# Designing a nanobody against a MazF family protein

The target is a MazF family transcriptional regulator from Euryarchaeota.

Target sequence: MLVKGKIVLIPFPFTDLTTSKLRPTLILLERRKDVVGVFISSRVPEEPSQTEVVVEEDHPEFRQTGLKKSSVIRLDKVATISKDLLVGEIGEVGPSLKKTINERLRELYSL

Starting nanobody, numbered sequentially along the chain: QVQLVESGGGLVQAGGSLRLSCAASGSLDDIILLGWYRQAPGKERELVAAIFLGNGSTYYADSVKGRFTISRDNAKNTVYLQMNSLKPEDTAVYYCAALSSDDFGLYWGQGTQVTVSS

All structures and binding changes here are computed predictions, not experimental observations.

## 1. Positions 59 and 101

With Y to R at position 59 (CDR2) and S to T at position 101 (CDR3), this design is probably a far weaker binder than the starting one. Originally, Y59 rests against target L17 and V87, and S101 against target K68. The variant has no reliable placement. Arginine may suit those hydrophobic neighbours poorly, but either change could be responsible.

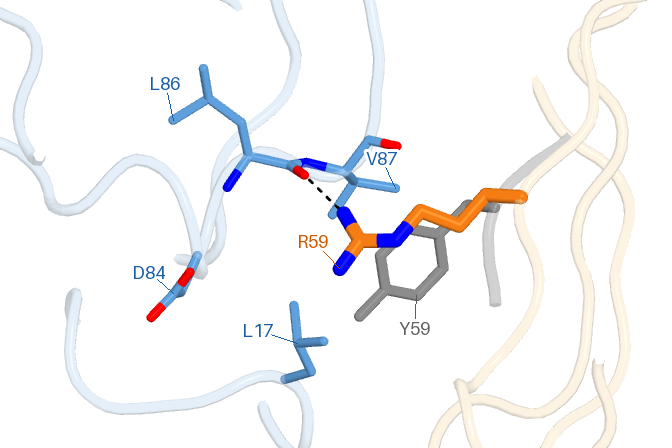
Y to R at position 59, with the old side chain gray, the new one orange, and target L17, D84, L86 and V87 blue. Each close-up shows one of several predicted models, with close polar atoms joined by dashes; the text counts only contacts that most of the models share.

## 2. Positions 29 and 31

With D to E at position 29 and I to L at position 31 installed in CDR1, the binder is expected to prove equivalent, and neither is kept. D29 only grazes target K68; afterwards, L31 grazes it instead. Conservative changes at the fringe apparently matter little.

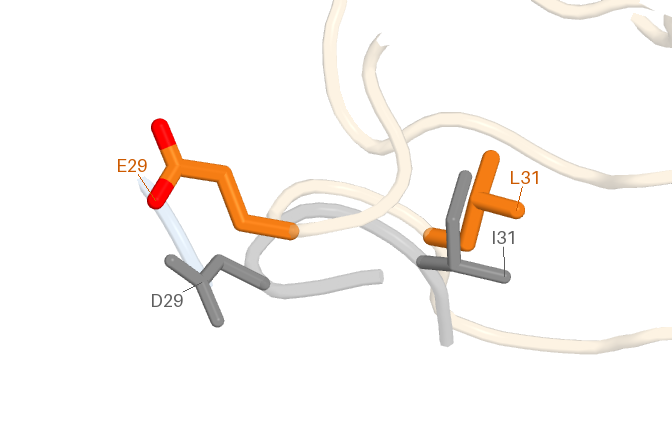
D to E at position 29 and I to L at position 31, with no target residue near enough to draw.

## 3. Positions 33 and 104

With L to W at position 33 (CDR1) and F to Y at position 104 (CDR3), the predicted hold on the target is about unchanged. W33 lies against target L9 and L22, where leucine only brushed L22 and V87. Y104 keeps phenylalanine's contact with target P24 and adds a backbone hydrogen bond to L22. Binder W108 leaves target S20, however, and binder E44 nears the like-charged target D16, perhaps offsetting these gains. Neither change stays.

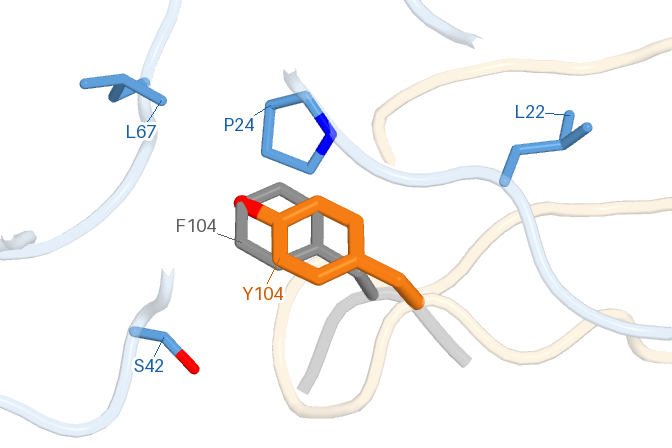
F to Y at position 104, with target L22, P24, S42 and L67.

## 4. Positions 103 and 106

Against the best design so far, D to E at position 103 with L to F at position 106, both in CDR3, wins on predicted affinity. D103 hardly reaches target K21 and S42, whereas the longer E103 forms a salt bridge with R43 and a backbone hydrogen bond to S42. F106 retains leucine's contact with target S20 and extends to L22. Either could supply the gain, and both carry forward.

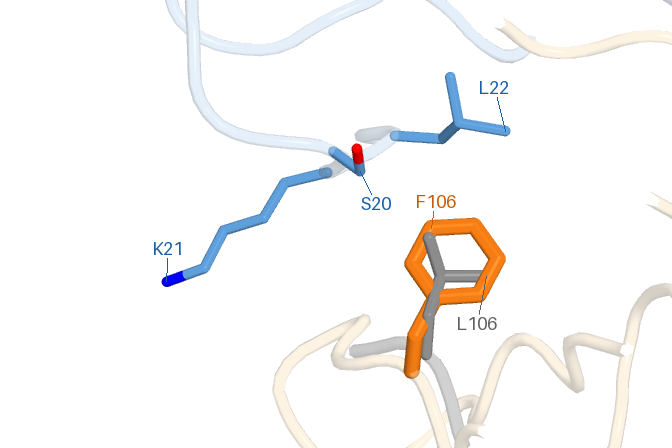
L to F at position 106, with target S20, K21 and L22.

## 5. Positions 52 and 104

Together, F to R at position 52 (CDR2) and F to I at position 104 greatly weaken the predicted interaction. F52 covers target L9, V87, G88 and I90, while F104 sits on target P24, S41 and S42. No dependable arrangement emerges without them. A charge on the hydrophobic patch and the missing ring at 104 are both plausible causes.

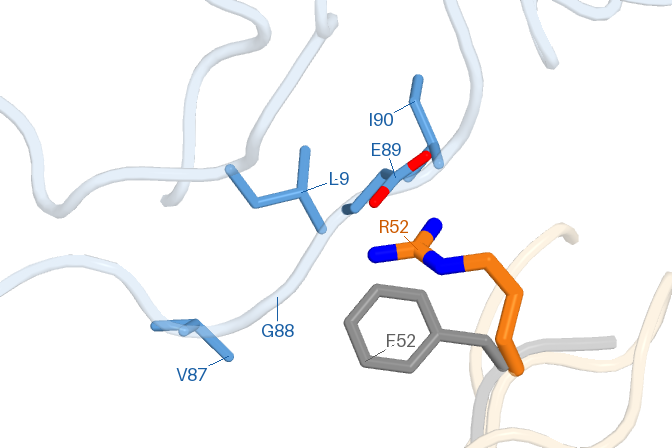
F to R at position 52, overlaid on the earlier pose, with target L9, V87, G88 and I90.

## 6. Positions 52 and 103

The design with F to N at position 52 and E to F at position 103 is probably much weaker than the best so far. Its position on the target is uncertain. Asparagine offers little to the hydrophobic patch beneath F52, and phenylalanine cannot reproduce E103's salt bridge with target R43, so both changes are suspect.

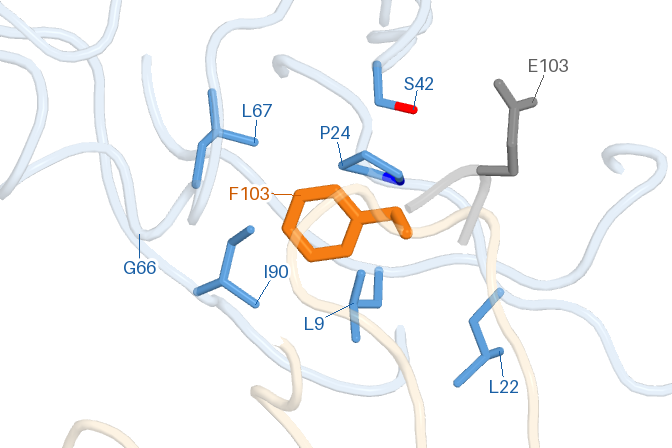
E to F at position 103, overlaid on the earlier pose, with target L22, P24, S42 and L67.

## 7. Position 31

With I to Q at position 31 installed, the binder is expected to prove inferior. Isoleucine merely skims target K68, while glutamine meets L9, K68 and I90 and hydrogen bonds to the G66 backbone. But the binder shifts: its L47, F52 and L99 lose target V87, I90 and L9, respectively. Those hydrophobic contacts seem worth more than the new ones, even with an added salt bridge from binder D29 to target K68.

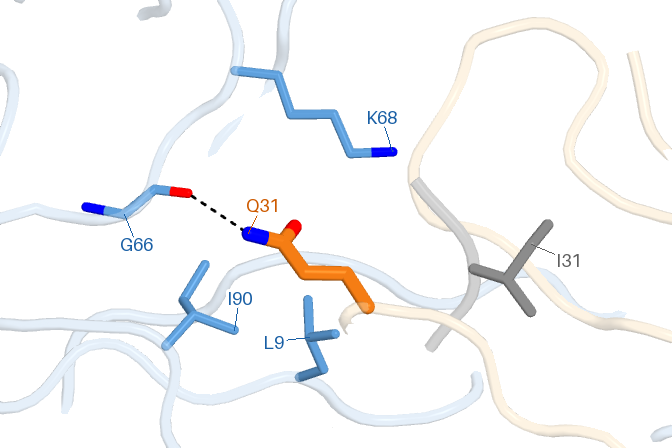
I to Q at position 31, the old binder overlaid on the new pose, with target L9, G66, K68 and I90.

## 8. Position 32

With I to L at position 32 (CDR1), the modelled hold on the target is stronger, and the change is kept. Isoleucine only brushes target L9, K68 and I90; leucine settles against K68. Branching farther from the backbone may let it fit lysine's hydrocarbon stem better. Elsewhere, binder E44 gains a hydrogen bond to target T18.

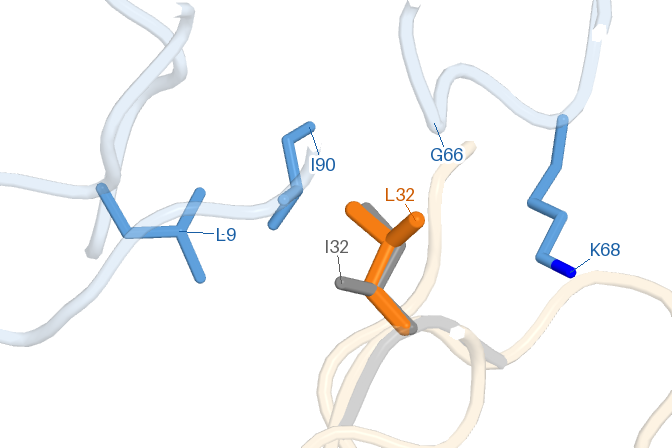
I to L at position 32, with target L9, G66, K68 and I90.

## 9. Position 101

Against the best design so far, S to Y at position 101 roughly ties on predicted affinity and is set aside. Serine touches target K68; tyrosine also reaches S42, L67 and K69 and hydrogen bonds to S71. Meanwhile, binder L99 loses target L9, and binder E103 loses its backbone hydrogen bond to S42. The ring appears to trade old contacts for new.

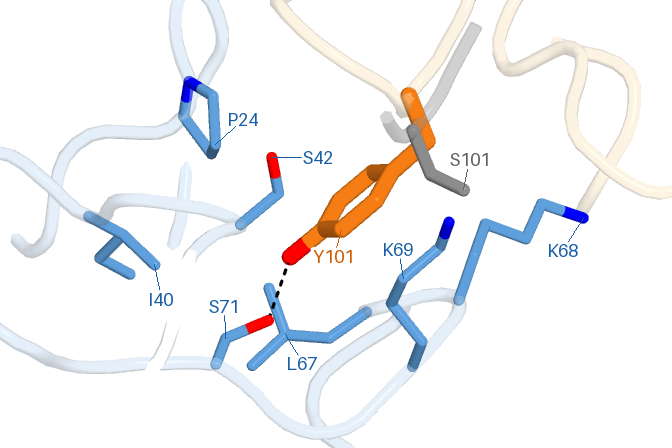
S to Y at position 101, with target S42, L67, K68, K69 and S71.

## 10. Positions 52 and 57

In CDR2, F to I at position 52 with S to G at position 57 strengthens the predicted interaction, and both carry forward. Of phenylalanine's partners, I52 keeps only target I90, while binder L33 now meets target L9. G57 gives up serine's faint contact with target E89. The contacts do not readily explain the gain, though isoleucine, unlike arginine or asparagine, keeps position 52 hydrophobic.

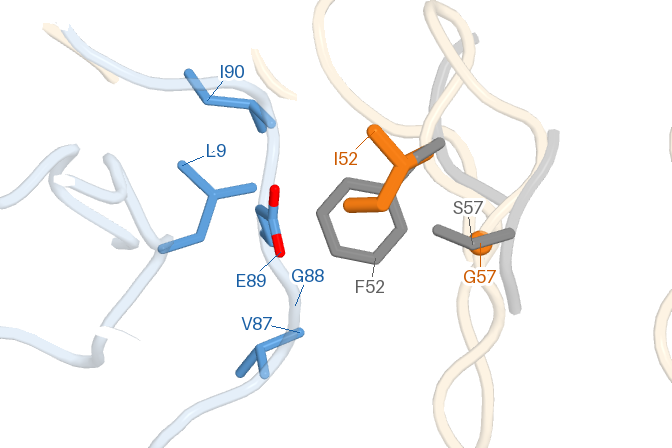
F to I at position 52 and S to G at position 57, with target L9, V87, E89 and I90.

## 11. Positions 101 and 102

With S to R at position 101 and D to I at position 102 (CDR3), the design is probably far weaker than the best so far. Beforehand, S101 lies against target K69 and D102 forms a salt bridge with it. The variant cannot be placed with confidence. Removing an acid and adding a positive charge beside target K68 and K69 may create repulsion.

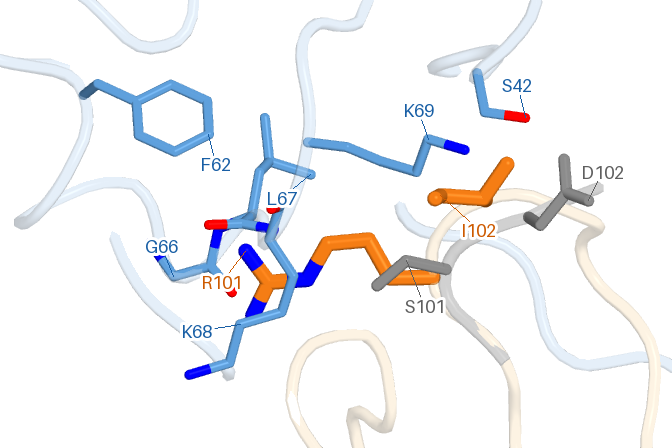
S to R at position 101 and D to I at position 102, overlaid on the earlier pose, with target S42, K68 and K69.

## 12. Positions 59 and 104

With Y to Q at position 59 and F to P at position 104 installed, the binder is expected to prove greatly inferior. Q59 still touches target V87, but P104 exchanges target P24, S41 and S42 for R23. Binder L47, S101 and F106 also lose contacts. Proline may distort CDR3, although glutamine's share of the loss is unknown.

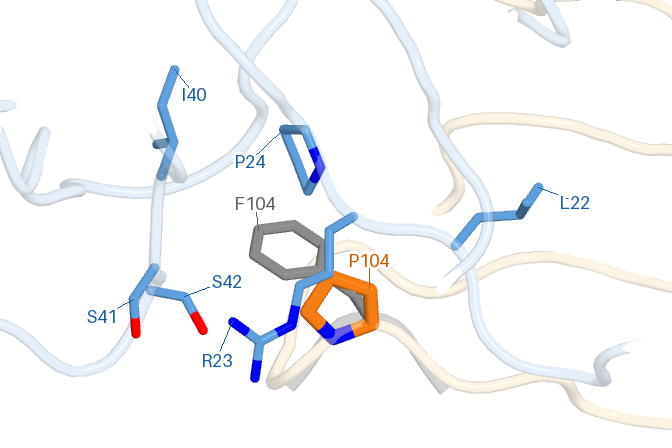
F to P at position 104, with target R23, P24, S41 and S42.

## 13. Positions 31 and 104

With I to L at position 31 and F to L at position 104, the computed hold is weaker. Position 31 still just grazes target K68. L104 leaves target P24, S41 and S42 and scarcely reaches K21 and R43, while binder E103 loses its salt bridge. Since L31 was tolerated in design 2, losing the ring is the likelier cause.

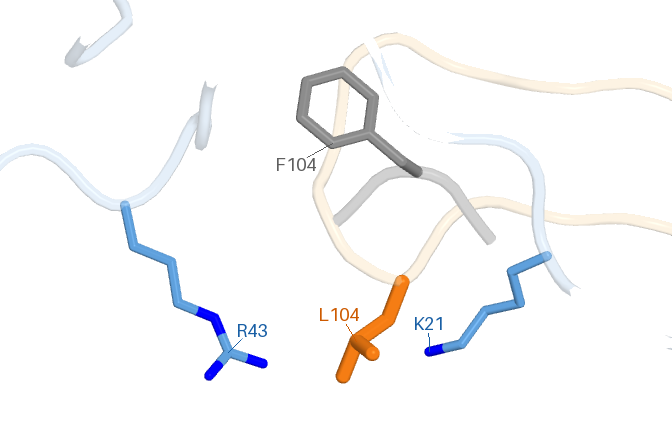
F to L at position 104, the old binder overlaid on the new pose, with target K21 and R43.

## 14. Positions 33 and 99

Against the best design so far, L to K at position 33 with L to F at position 99 (CDR3) loses heavily on predicted affinity. Both leucines rest on target L9, and L99 also on L22. The variant yields no trustworthy complex. Lysine may bury a charge here, or phenylalanine may fit poorly.

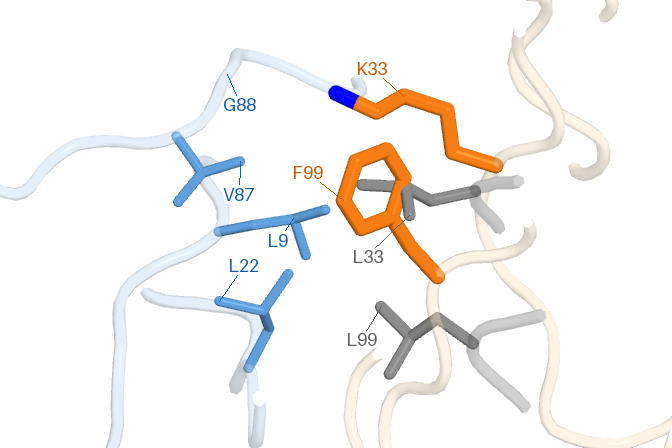
L to K at position 33 and L to F at position 99, with target L9, L22 and V87.

## 15. Positions 33 and 99

Combining L to I at position 33 with L to V at position 99 sharply weakens the predicted interaction. I33 keeps target L9, but the shorter V99 reaches only L22. Binder E103 gains hydrogen bonds near target S41 and S42 yet loses its salt bridge to R43. Shape seems to matter here as well as hydrophobicity, though neither change is tested alone.

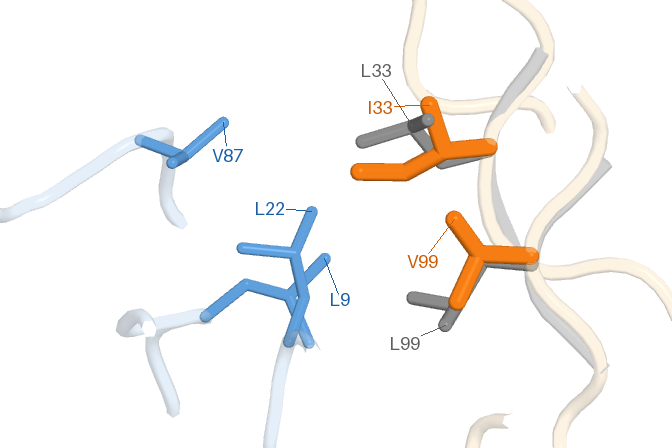
L to I at position 33 and L to V at position 99, with target L9, L22 and V87.

## 16. Positions 104 and 106

The design with F to Y at position 104 and F to N at position 106 is probably about as good a binder as the best so far, and is not adopted. Y104 preserves contact with target P24, S41 and S42 and adds R23. N106 gives up target S20, K21 and L22. Either tyrosine compensates, or the ring at 106 contributes little.

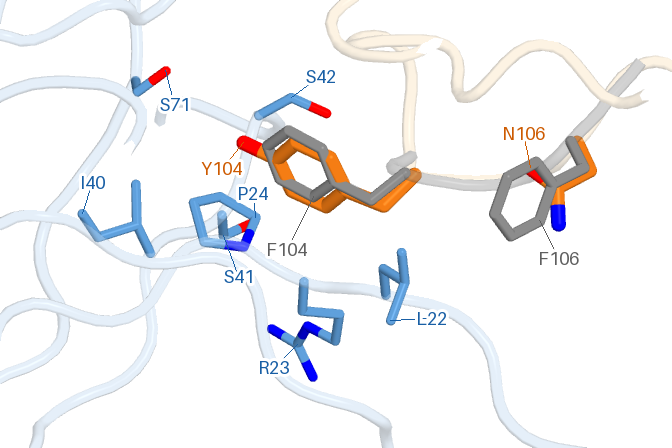
F to Y at position 104 and F to N at position 106, with target L22, R23, P24, S41 and S42.

## What this target wants

The best overall is design 10, predicted to bind far better than the starting nanobody. It carries I to L at position 32, F to I at 52, S to G at 57, D to E at 103 and L to F at 106.

Final sequence: QVQLVESGGGLVQAGGSLRLSCAASGSLDDILLLGWYRQAPGKERELVAAIILGNGGTYYADSVKGRFTISRDNAKNTVYLQMNSLKPEDTAVYYCAALSSDEFGFYWGQGTQVTVSS

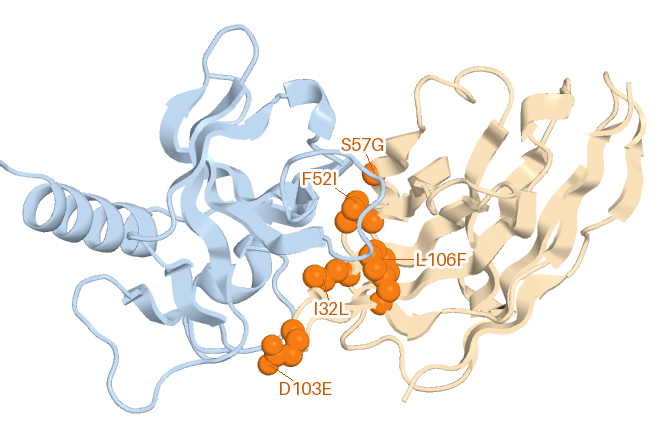
The final complex, with the target pale blue, the binder pale orange and the changed side chains as orange spheres.

The predictions favor hydrophobic side chains over target L9, L22, V87 and I90, supplied by binder L33, I52, Y59 and L99, along with framework L47, which also forms a backbone hydrogen bond with target L17. They favor leucine at 32 against target K68, and acids at 102 and 103 facing target K69 and R43. Position 104 appears to need an aromatic ring, F or Y, over target P24, S41 and S42. The ring at 106 seems more negotiable.

Most of this evidence comes from paired changes. With that caution, the predictions argue against charged or polar replacements on the hydrophobic patch, replacing L99, removing the CDR3 acids or the ring at 104, and adding contacts that displace the existing hydrophobic packing.